The target is a STAS/SEC14 domain-containing protein from Sphingomonadales. The site of interest is mostly helical and mixes charged, polar and hydrophobic side chains.

Target sequence: MEQLERTQEIRTDRAHSELHFTIGGFWTLETMRKFLDELAKAATPFIKARETFSALGDLRHFVPQDRETADAIRQSLLLAQTNGLTRFAVVSESSLVRMQYRRITSGLDVEFFDTPSDAEEWLRTARAP

The binder is a 124-residue nanobody, starting from this sequence: EVQLVESGGGLVQPGGSLRLSCAASGFEIEYHYMSWVRQAPGKGLEWIGRIDLLDDTDYNPSLKSLVTISRDNSKNTLYLQMNSLRAEDTATYYCAKVYWFTLDPGDISGMEYWGQGTTVTVSS

Numbering is sequential along each chain, not by an antibody scheme. Every structure and every effect on binding here is computed rather than measured. Each mutant makes replacements in the best binder so far, called the baseline. The starting design has no reliable placement on the target, so its residues have no contacts to assign.

## Mutant 1: E28D/Y31D

Two binder residues in CDR1, a glutamate and a tyrosine, become aspartate. With E28D/Y31D in place, predicted binding stays about level. The added negative charge does not settle the binder's position, and the baseline stands.

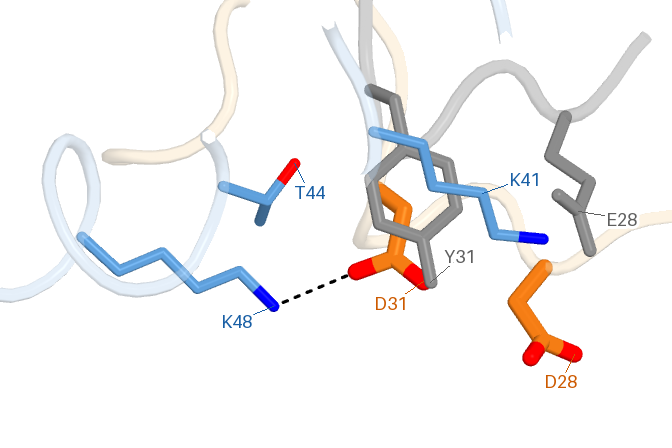
E28D and Y31D are shown with target K41, T44 and K48, old side chains in gray, new ones in orange and target residues in blue. Throughout, dashed lines are the polar contacts of just the one model drawn; the text goes by what most predictions agree on, which may be fewer bonds.

## Mutant 2: Y31K/L53Q/Y99G/E112S

These replacements span all three CDRs, removing two rings, a leucine and an acid. Our calculations indicate that they disfavor complex formation. The placement remains uncertain, so no contact explains the loss.

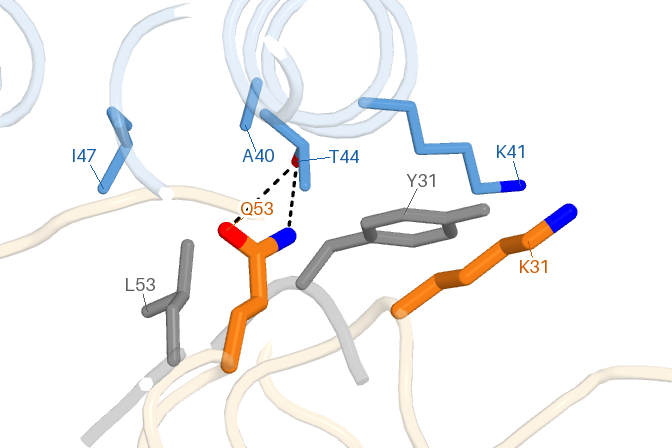
Y31K and L53Q appear with target A40, K41, T44 and I47.

## Mutant 3: D104N

A CDR3 aspartate becomes its neutral amide. The predicted outcome for D104N, against the baseline, is a wash, with still no defined interface.

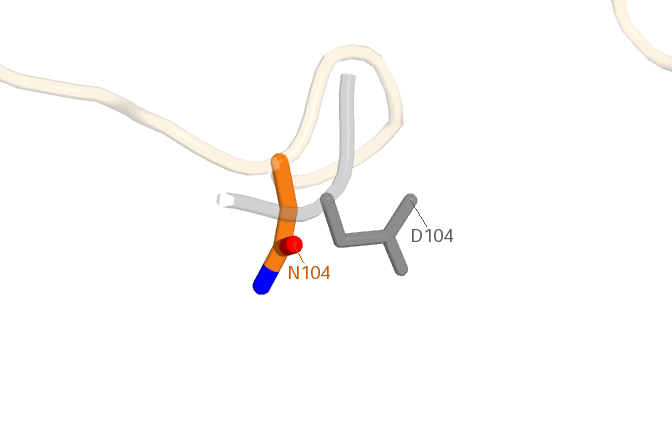
D104N is shown with the old binder superimposed on the new pose.

## Mutant 4: E30D

A CDR1 acid shortens by one methylene. The E30D variant roughly keeps its predicted affinity, remains unplaced and is set aside.

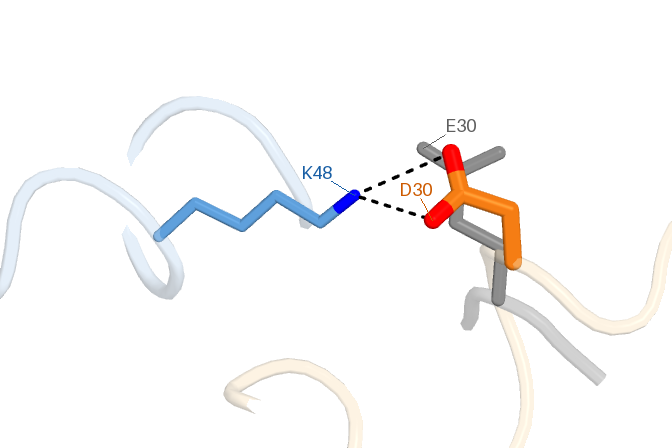
E30D appears with target K48.

## Mutant 5: D56T

In CDR2, threonine replaces an acid. The D56T variant is essentially no different from the baseline in modelled binding, and its docking is equally unresolved.

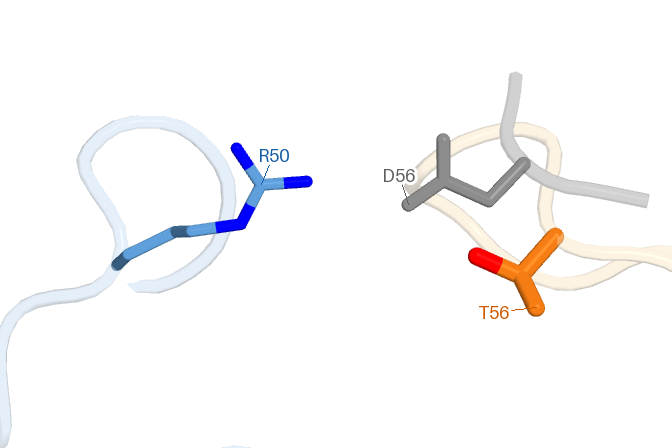
D56T appears with target R50.

## Mutant 6: F27R/L53K

Two hydrophobic residues, in CDR1 and CDR2, become positively charged. With F27R/L53K in place, predicted binding falls. Positive charge may suit this site poorly, given its lysines and arginines, but there are no dependable contacts to confirm that.

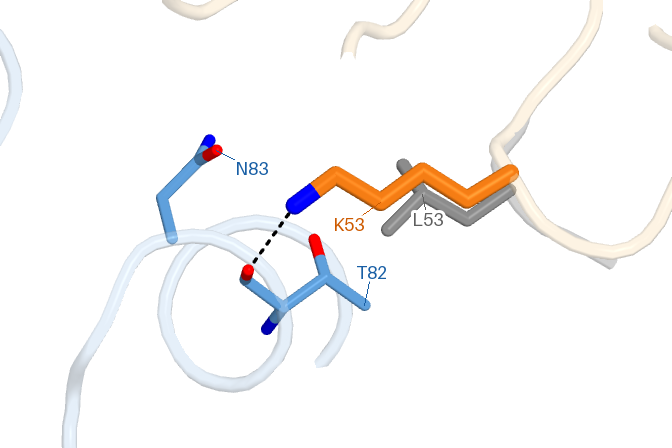
L53K appears with target T82 and N83, the old binder superimposed on the new pose.

## Mutant 7: I29F/Y31D

CDR1 gains a ring at position 29 and trades one for an acid at 31. Our calculations indicate that the pair is about neutral toward complex formation. No clear binding mode emerges, and the starting design remains the baseline.

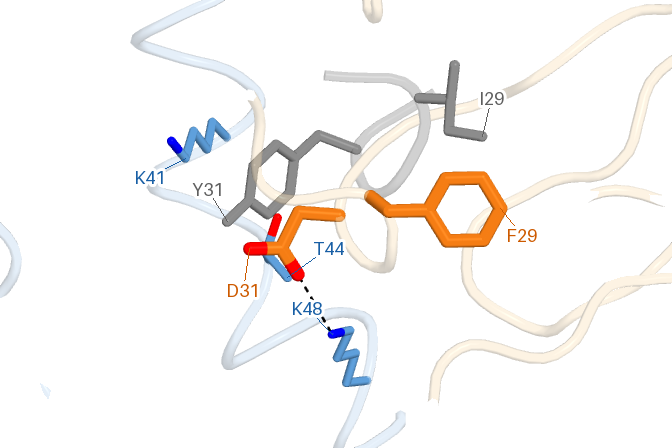
I29F and Y31D appear with target K41, T44 and K48.

## Mutant 8: E28D/Y31D/H32Y/L103Y

The aspartates of mutant 1 return, joined by tyrosines in CDR1 and CDR3. The predicted outcome against the baseline is a gain, and all four replacements carry forward.

The binder now has a defined position. Its D31 forms a salt bridge with target K48, Y32 hydrogen-bonds to target D37, and Y103 rests against target L78 and L79. D28 makes no lasting contact. Since the aspartates alone change little, one or both tyrosines probably matter, perhaps by seating the binder so that D31 can reach its partner.

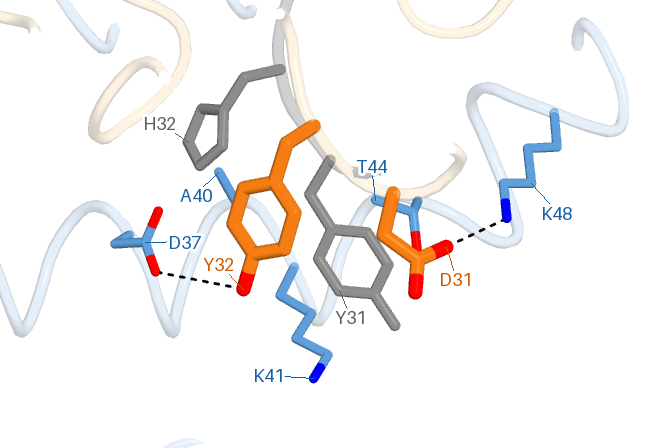
Y31D and H32Y appear with target D37, A40, K41, T44 and K48.

## Mutant 9: L53V/T102Y

Binder L53 in CDR2 lies against target T44 and I47, while T102 in CDR3 grazes target L79. The L53V/T102Y variant loses predicted affinity, and its placement becomes uncertain. Valine may be too short, or tyrosine too bulky; the pair does not separate these possibilities.

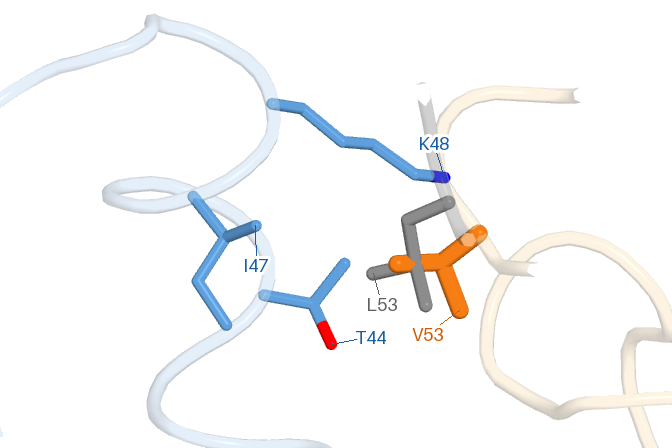
L53V appears with target T44, I47 and K48.

## Mutant 10: E30D

The replacement from mutant 4 recurs, now that binder E30 forms a salt bridge with target K48. The E30D variant is predicted to be a stronger binder than the baseline and takes its place.

D30 keeps the same bridge, so the contacts alone do not explain the gain. A shorter side chain may give up less freedom on pairing, an advantage that would count only once the binder is seated.

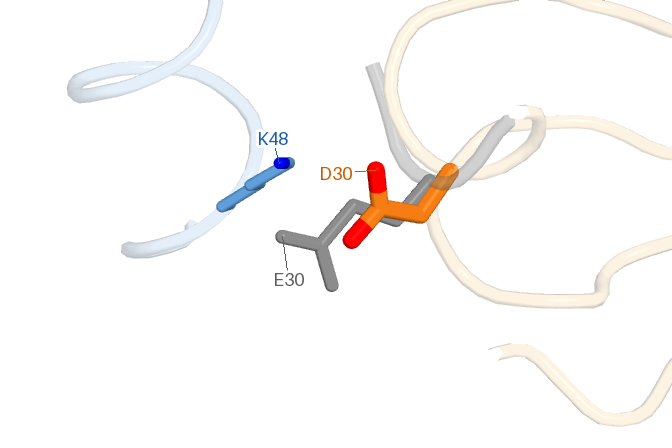
E30D is shown with target K48.

## Mutant 11: D30N/Y33F/Y99R/S109G

In CDR1, D30 pairs with target K48, and Y33 contacts target L79 and hydrogen-bonds to N83. In CDR3, Y99 leans on target D37 and S109 brushes target R33. With all four replaced, predicted binding falls sharply and the defined interface disappears.

Asparagine lacks the charge for a salt bridge, phenylalanine lacks the hydroxyl, and arginine brings positive charge toward a largely basic site. Any of these, or glycine's flexibility, could contribute.

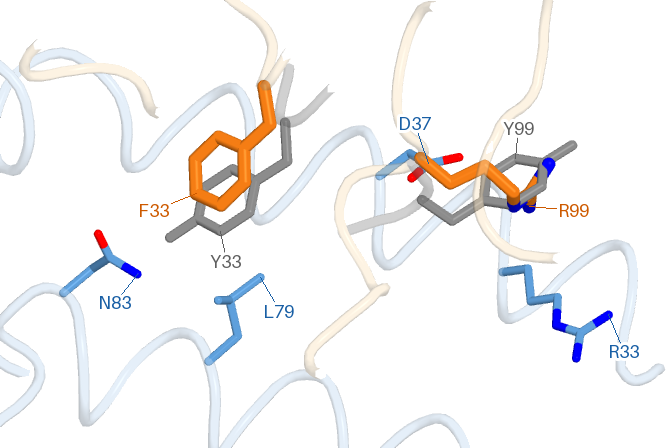
Y99R and Y33F appear with target R33, D37, L79 and N83.

## Mutant 12: D31Q

Binder D31, the other partner of target K48, becomes a longer, neutral glutamine. Our calculations indicate that D31Q strongly disfavors complex formation, leaving no reliable pose. This single replacement isolates position 31. The lost salt bridge is the likely cause, although mutants 1 and 7 show that D31 is not enough to establish the interface.

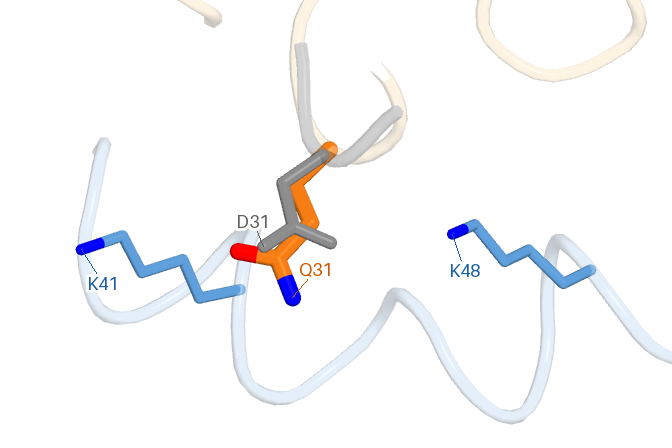
D31Q appears with target K41 and K48.

## Mutant 13: T57A/D58E

Neither T57 nor D58, both in CDR2, touches the target consistently. The predicted outcome for T57A/D58E is a gain, and both join the baseline.

The new side chains make no steady contact either, but binder W100 in CDR3 now meets target N83. The effect may be indirect, through loop positioning, and cannot be assigned to either replacement.

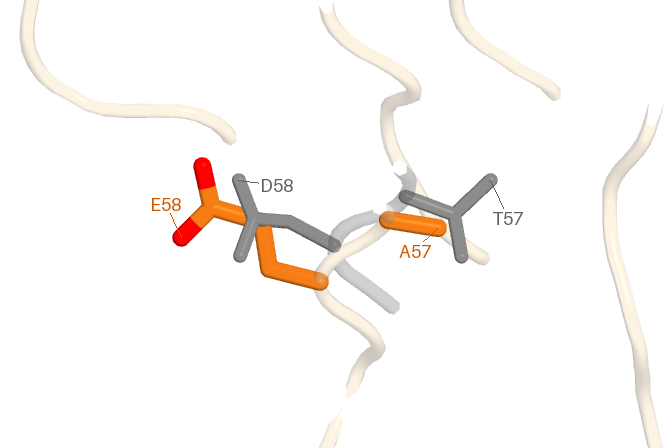
T57A and D58E are shown, with no target residue near enough to draw.

## Mutant 14: D52T/L53I

In CDR2, D52 has no regular target partner, while L53 sits against target T44 and I47. The D52T/L53I variant roughly keeps its predicted affinity and is not carried forward.

T52 stays unengaged, and I53 keeps leucine's contacts while adding target K48. The backbone of binder D30 hydrogen-bonds to that lysine, L54 reaches target I47, and W100 exchanges target N83 for T44. Isoleucine appears tolerated in this pairing, but extra contacts need not improve a design.

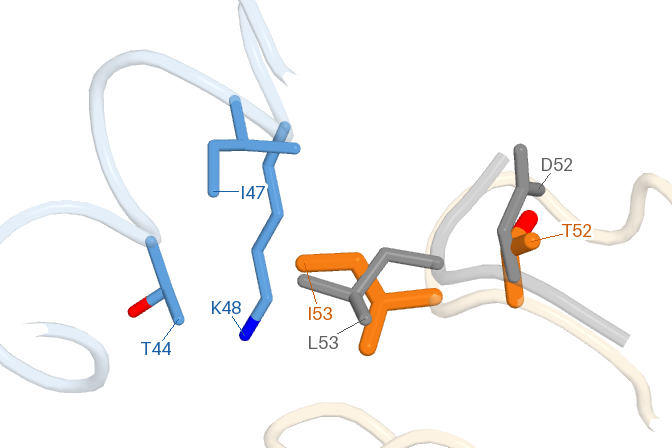
D52T and L53I appear with target T44, I47 and K48.

## Mutant 15: Y32F/L54D/Y103W/D104F

Binder Y32 lies along target K41, and L54 against target K48 and R50. In CDR3, Y103 covers target Q75, L78 and L79, while D104 just reaches Q75. This variant is predicted to be a much weaker binder than the baseline, and it no longer docks reliably.

An acid at 54 might seem suited to basic neighbors, but leucine may be using their hydrocarbon stems. Crowding by the larger CDR3 residues or loss of the Y32 hydroxyl could also be responsible.

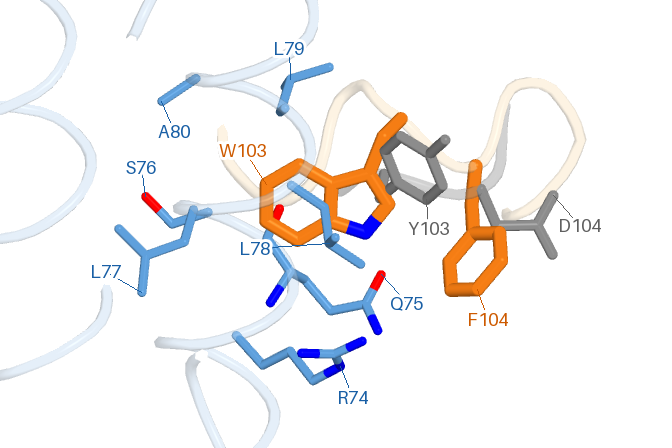
Y103W and D104F appear with target R74 through A80, the mutant superimposed on the baseline's pose.

## Mutant 16: I29F/D55G

Neither I29 in CDR1 nor D55 in CDR2 has a persistent target contact. With I29F/D55G in place, predicted binding rises, and both are kept.

F29 and G55 also lack steady contacts, yet binder D28 gains a salt bridge with target K41, and D31 settles against target T44. The loops may be reshaped, through internal packing by phenylalanine or backbone freedom from glycine. Neither is isolated, and I29F brings no evident gain in the unseated mutant 7.

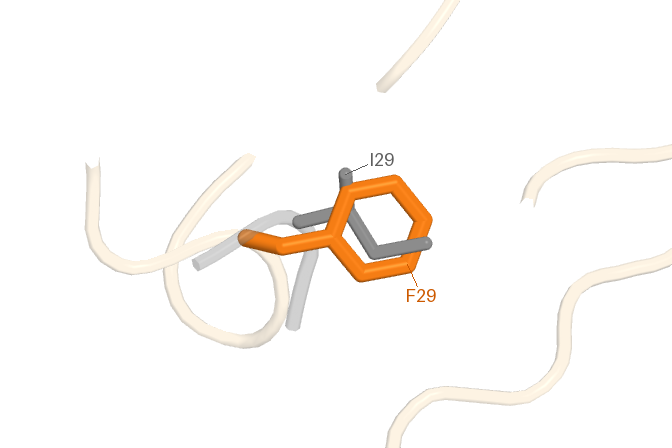
I29F is shown, with no target residue near enough to draw.

## What the target wants

Mutant 16 is the best design overall, with a confidently modelled interface and far better predicted binding than the start. It carries E28D/I29F/E30D/Y31D/H32Y/D55G/T57A/D58E/L103Y.

Final sequence: EVQLVESGGGLVQPGGSLRLSCAASGFDFDDYYMSWVRQAPGKGLEWIGRIDLLGDAEYNPSLKSLVTISRDNSKNTLYLQMNSLRAEDTATYYCAKVYWFTYDPGDISGMEYWGQGTTVTVSS

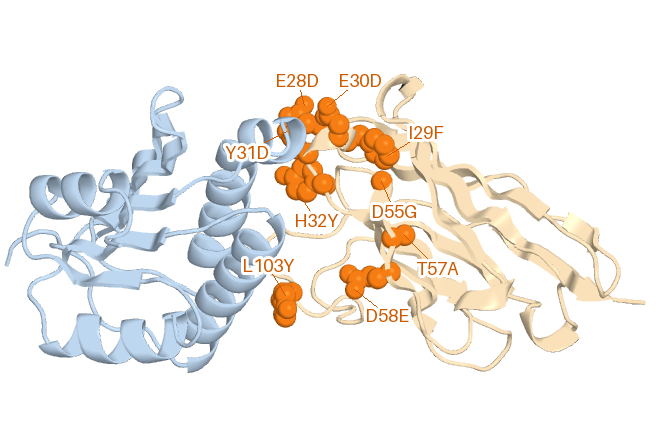
The final complex shows the target in pale blue and the binder in pale orange, with side chains that differ from the start as orange spheres.

The predictions favor short acids in CDR1 facing the target's lysines: D28 with K41, and D30 and D31 with K48. The evidence is clearest for D31, which also hydrogen-bonds to target T44. In CDR2, they favor leucine-sized hydrophobic residues, with L53 against target T44, I47 and K48, and L54 against target K48 and R50.

Aromatic residues carry the rest of the modelled interface. Binder Y32 meets target K41, Y33 meets target L79 and N83, and Y103 covers target Q75, L78 and L79. Binder W100 spans target D37, A40, I47, L79 and N83, and F101 meets target R33, although neither aromatic is ever varied. Positions without direct contacts also deserve attention, as the pairs 57/58 and 29/55 show.

The predictions argue against exchanging D31 for a neutral glutamine. More tentatively, because these replacements come in groups, they disfavor adding positive charge to the loops, making positions 53 and 54 smaller or polar, and enlarging the side chains at 102 to 104 beyond those of the final design.